# Replacements in a nanobody against an HPt domain-containing protein

Target, an HPt domain-containing protein from unclassified Alphaproteobacteria: MQVRVSLGVFAMITASQVAEVELHEPAQEDEPAIFDLAHLRRYTLDDLPLQREILELFRVQVLDSVAKLRASCDDRSAWAMAAHTLKGSARCVGAFRLGRAAERAERNSETAEARARSAGRVAEAAVVTLAHLG

Starting nanobody (numbered sequentially along the chain): EVQLVESGGGLVQAGGSLRLFCAASGFTLSDSGVAWLRQAPGKRREWVALILPNGSADYADSVKDRFTISRDNAKNTVSLQMNSLKPEDTAIYFCARIDRRGRVLWGQGTQVTVSS

All structures and binding effects reported here were computed, and none were measured.

1. The first candidate carried A57P/V104P. In the starting binder, the initial incumbent, A57 in CDR2 grazed target R70, and V104 in CDR3 lay against target L130. Once both replacements were made, the predicted interaction was severely undermined. No reliable binding pose emerged. Proline restricts the backbone and may have distorted either segment, but the two effects could not be separated.

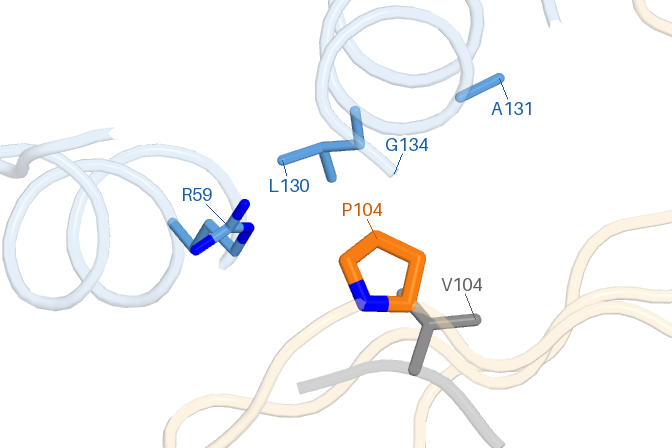
V104P near target R59, L130, A131 and G134, with the old side chain gray, the new one orange and target residues blue. These views use one predicted model apiece and draw its polar contacts as dashes; the text goes by what most predictions agree on, which may be fewer bonds.

2. V104L alone changed the same binder valine beside target L130. Carrying it, the nanobody was predicted to bind more strongly than the incumbent, which it succeeded. The leucine kept the L130 contact and also reached target A131, suggesting that its extra carbon covered more of this nonpolar patch.

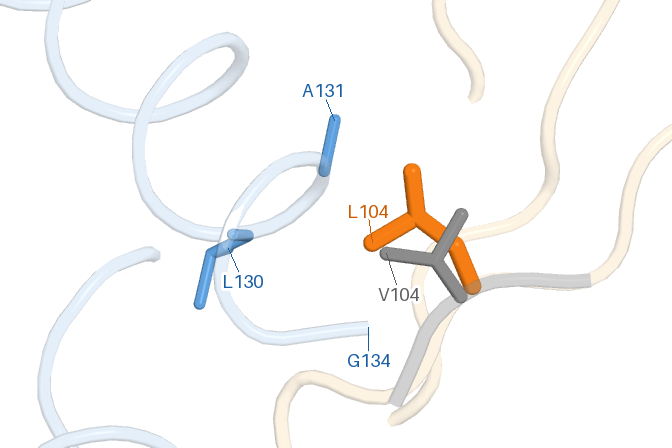
V104L beside target L130, A131 and G134.

3. R101I replaced a CDR3 arginine that formed a salt bridge with target E56. Set against the incumbent, this candidate showed inferior computed binding and was dropped. Isoleucine rested against target V60 instead, a hydrophobic contact that apparently did not repay the loss of the charge pair.

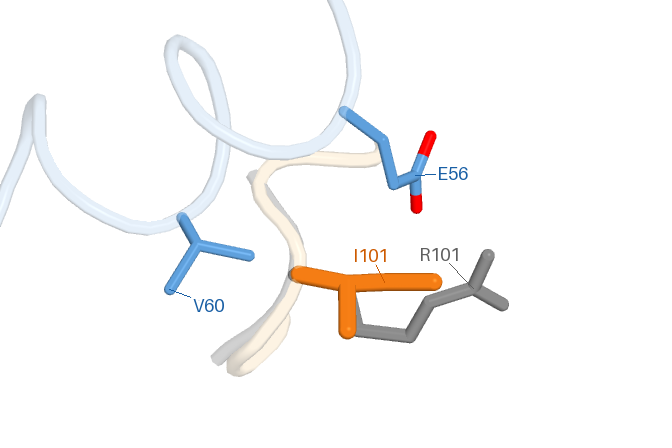
R101I with target E56 and V60.

4. L52S altered a CDR2 leucine seated against target V66 and A67. The binding prediction was a large loss, and the incumbent stood. Serine made no persistent target contact, and the binder shifted position. The small polar side chain probably could not supply the nonpolar surface that had held CDR2 against the helix.

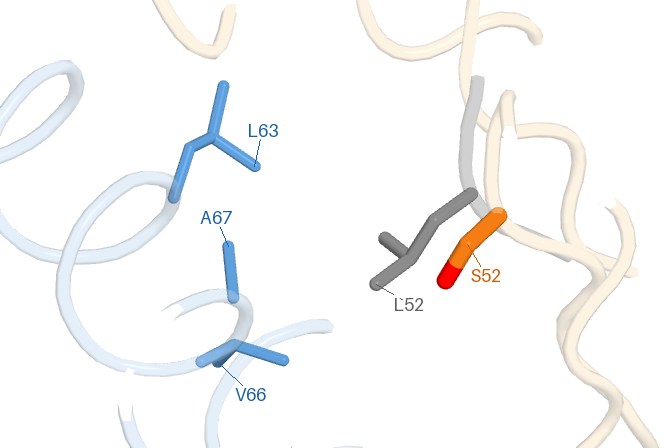
L52S near target L63, V66 and A67.

5. L52F/I98V enlarged the binder leucine beside target V66 and A67 and shortened a CDR3 isoleucine that touched target L63 and L130. Relative to the incumbent, the pair made a far poorer predicted binder and was discarded. The complex could not be modelled with confidence. Crowding by the ring or a gap left by valine could each have contributed.

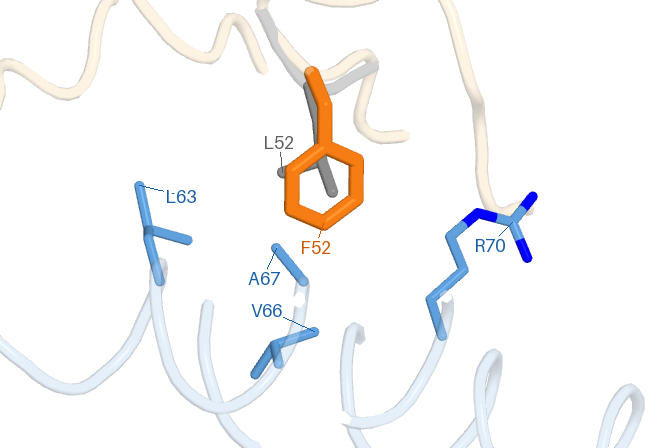
L52F among target L63, V66, A67 and R70.

6. G33F/N54D changed a CDR1 glycine that only brushed target L63 and a CDR2 asparagine with no lasting target contact. The modelled hold on the target was tighter, and this candidate became the incumbent. Binder F33 lay against target L63 and V66, while D54 remained unengaged. Binder L52 and S56 also gained contact with target R70, and binder G102 formed a backbone hydrogen bond to target R59. The ring plausibly filled vacant space over a hydrophobic patch, although neither replacement was tested alone.

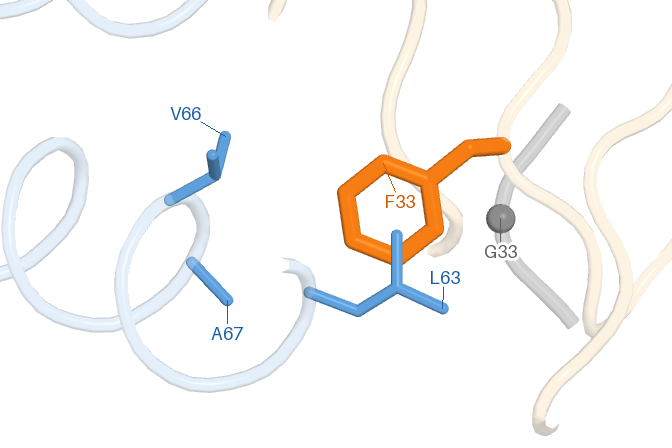
G33F with target L63, V66 and A67.

7. L104E put an acidic side chain where the binder's leucine met target L130 and A131. With this replacement, the predicted interaction was greatly weakened, so leucine stayed. No dependable pose was found, probably because burying a carboxylate against nonpolar residues strips away its water without offering a partner.

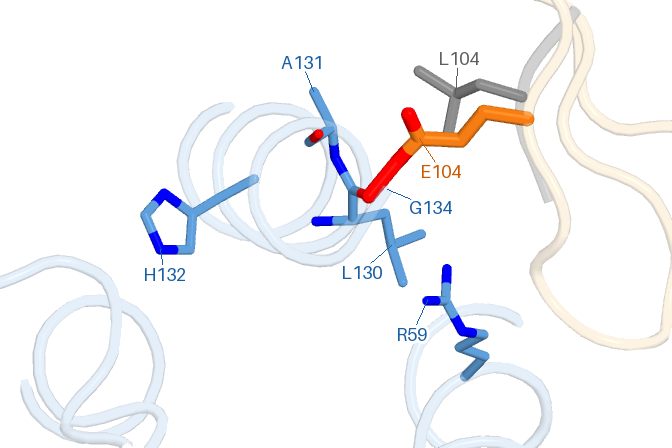
L104E near target R59, L130, A131, H132 and G134.

8. L50F/L52V changed two CDR2 leucines, L50 against target V127 and L52 against target A67 and R70. Carrying both replacements, the candidate was expected to bind far more weakly than the incumbent and was set aside. Its placement on the target was uncertain. Added bulk at position 50, reduced reach at 52, or both may have spoiled the fit.

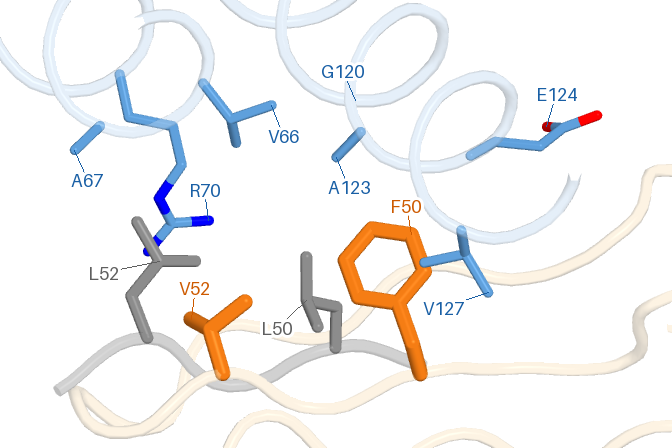
L50F/L52V with target residues including A67, R70, A123 and V127.

9. S56R/I98L replaced a CDR2 serine touching target R70 and the binder isoleucine bridging target L63 and L130. Compared with the incumbent, its computed binding was far inferior, and it was not kept. Binder R56 still touched R70 and added a hydrogen bond to its backbone, and L98 retained both partners, but the bond from binder G102 to target R59 disappeared. These contacts did not readily explain so large a loss. Repulsion between the arginines and an altered CDR3 fit were both possible.

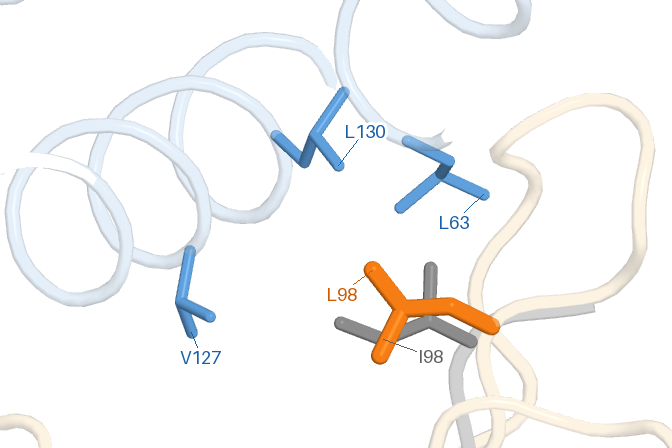
I98L beside target L63, V127 and L130.

10. I98M/R100P changed the same isoleucine, in contact with target L63 and L130, and a CDR3 arginine that skimmed target V60 and L63. The predicted result was a large loss of binding, leaving the incumbent in place. Both new residues made essentially the old contacts, which therefore offered no explanation. Methionine's flexibility or proline's constraint on the loop may have been costly.

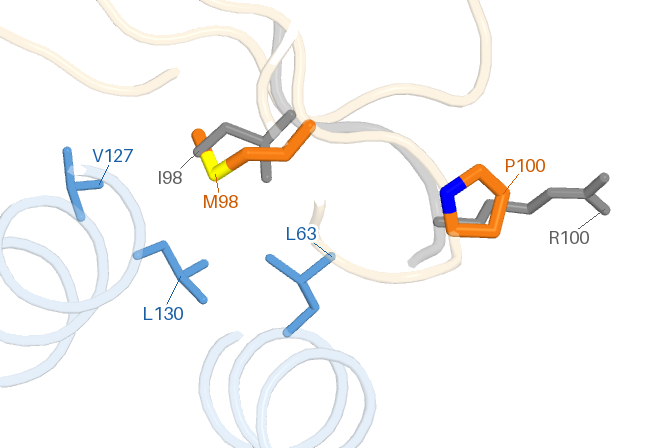
I98M/R100P with target L63, V127 and L130.

11. F33Y added a hydroxyl to the binder ring lying on target L63 and V66. It made the nanobody a poorer predicted binder than the incumbent, and phenylalanine was retained. Tyrosine still touched L63 and hydrogen-bonded to its backbone, but it lost V66, and binder L52 lost target A67. Accommodating the hydroxyl seemed to cost more in packing than the bond returned.

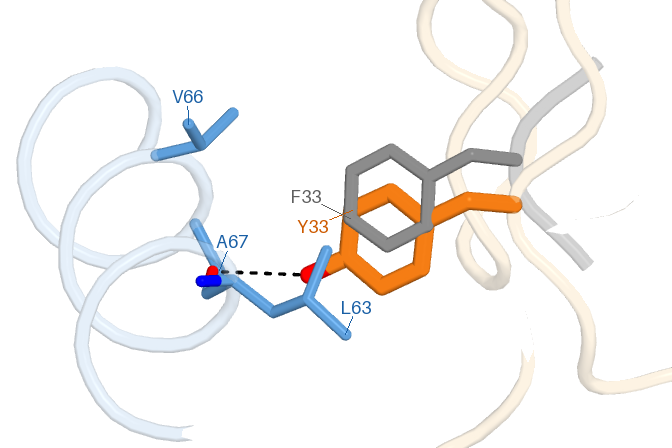
F33Y near target L63, V66 and A67.

12. F33Q/D58K removed that ring from target L63 and V66 and reversed the charge of a CDR2 aspartate, which paired with target R70 and lay against G120 and A123. Once these replacements were made, the modelled interaction was sharply undermined, and neither was kept. No trustworthy pose was obtained. Lost hydrophobic cover and a lysine facing R70 were both plausible causes.

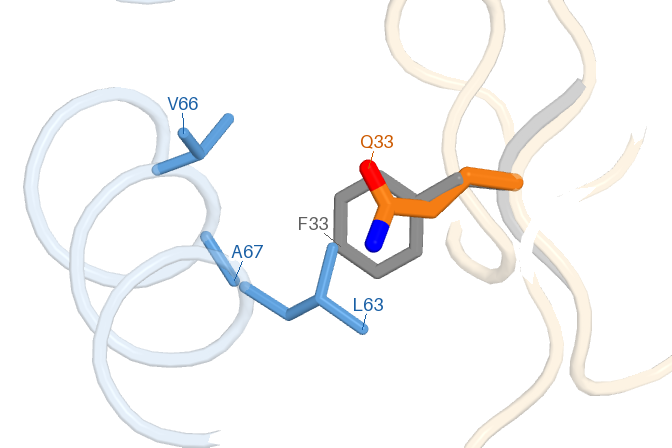
F33Q laid onto the earlier design's pose, with target L63, V66 and A67.

13. S32N/R103Y changed a CDR1 serine without stable target contact and a CDR3 arginine that formed a salt bridge with target E56 and touched target R59. With this pair, the nanobody was predicted to be a stronger binder and became the incumbent. Binder N32 made no consistent contact, whereas Y103 hydrogen-bonded to E56 and rested against both E56 and R59. Tyrosine may have preserved a polar link while removing a positive charge beside R59, though its contribution was not isolated.

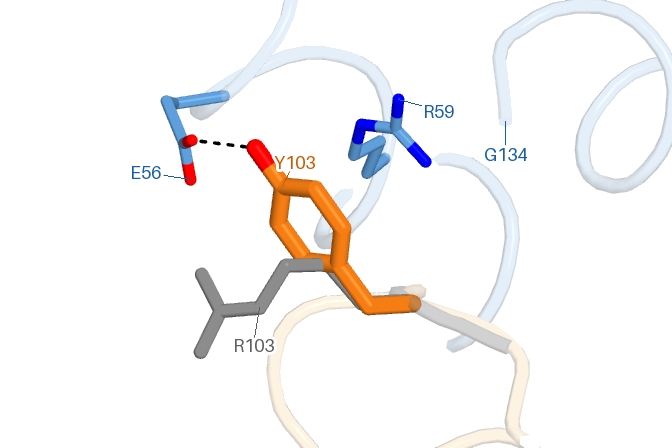
R103Y with target E56, R59 and G134.

14. L50I/G102D altered the binder leucine on target V127 and the CDR3 glycine whose backbone bonded to target R59. Against the incumbent, the candidate's predicted binding was far inferior, and it was dropped. Its pose was unresolved. Isoleucine's branching near the backbone may have fitted poorly, or the loop may have needed glycine's conformational freedom.

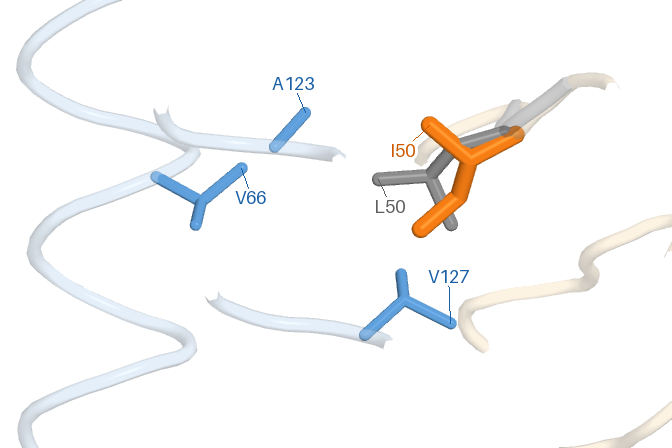
L50I laid onto the earlier design's pose, with target V66, A123 and V127.

15. L50M changed only the binder leucine touching target V127. The binding prediction was essentially no change, so the incumbent remained. Methionine reached target A123 as well as V127, while binder I98 lost contact with target L130. The two differences may have offset each other.

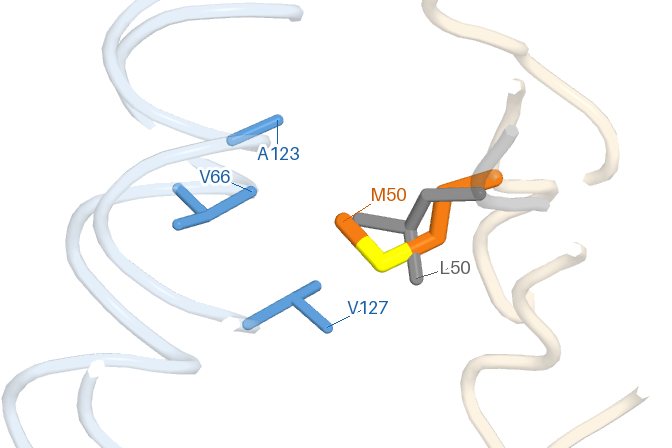
L50M beside target V66, A123 and V127.

16. R101E reversed the charge of the binder arginine paired with target E56. Relative to the incumbent, it gave a poorer predicted binder and was not adopted. Glutamate made only glancing contact with target R59 and V60, and binder Y103 lost both its hydrogen bond and its packing with E56. As with R101I, losing the salt bridge was the likely cause, perhaps joined here by repulsion from E56.

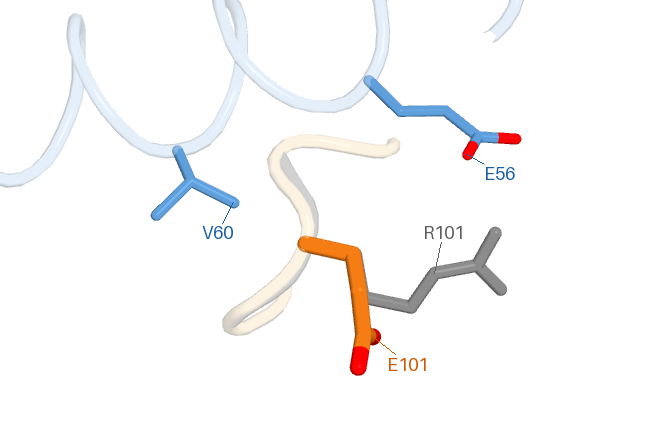
R101E with target E56 and V60.

The best design was candidate 13, which carried S32N/G33F/N54D/R103Y/V104L. It had a confidently modelled interface and was predicted to bind far better than the starting nanobody.

Final sequence: EVQLVESGGGLVQAGGSLRLFCAASGFTLSDNFVAWLRQAPGKRREWVALILPDGSADYADSVKDRFTISRDNAKNTVSLQMNSLKPEDTAIYFCARIDRRGYLLWGQGTQVTVSS

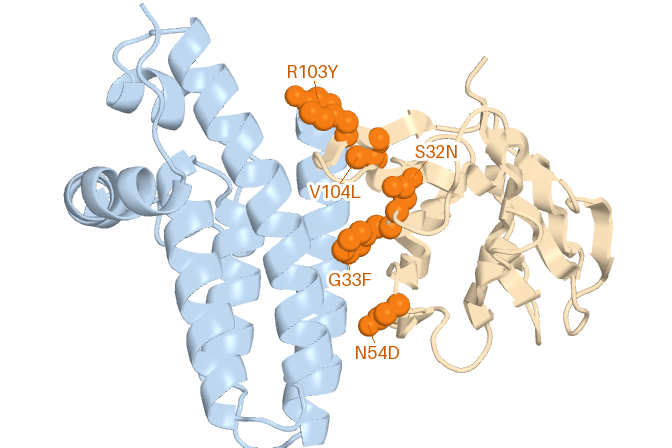
The whole final complex, with the target pale blue, the binder pale orange and side chains that differ from the start as orange spheres.

Overall, the predictions favored close nonpolar cover of the target's helices. Binder F33 covered target L63 and V66, L52 met A67 and R70, I98 spanned L63 and L130, and L104 reached L130 and A131. Binder A35, L37, W47 and L50 gathered around target V127. Single replacements supported phenylalanine over tyrosine at 33, leucine over serine at 52, leucine over valine or glutamate at 104, and either leucine or methionine at 50.

Around this core, the favored design matched the target's charges: binder R101 with target E56, D58 with R70, and D61 with R121, although only the first pair was probed alone. Binder Y103 and the G102 backbone added hydrogen bonds to target E56 and R59, respectively. The predictions disfavored polar or charged replacements at 33, 52 and 104, and the loss of arginine at 101. Every candidate that introduced proline or replaced I98 also fared far worse, but each carried a second replacement, so those cautions were less certain.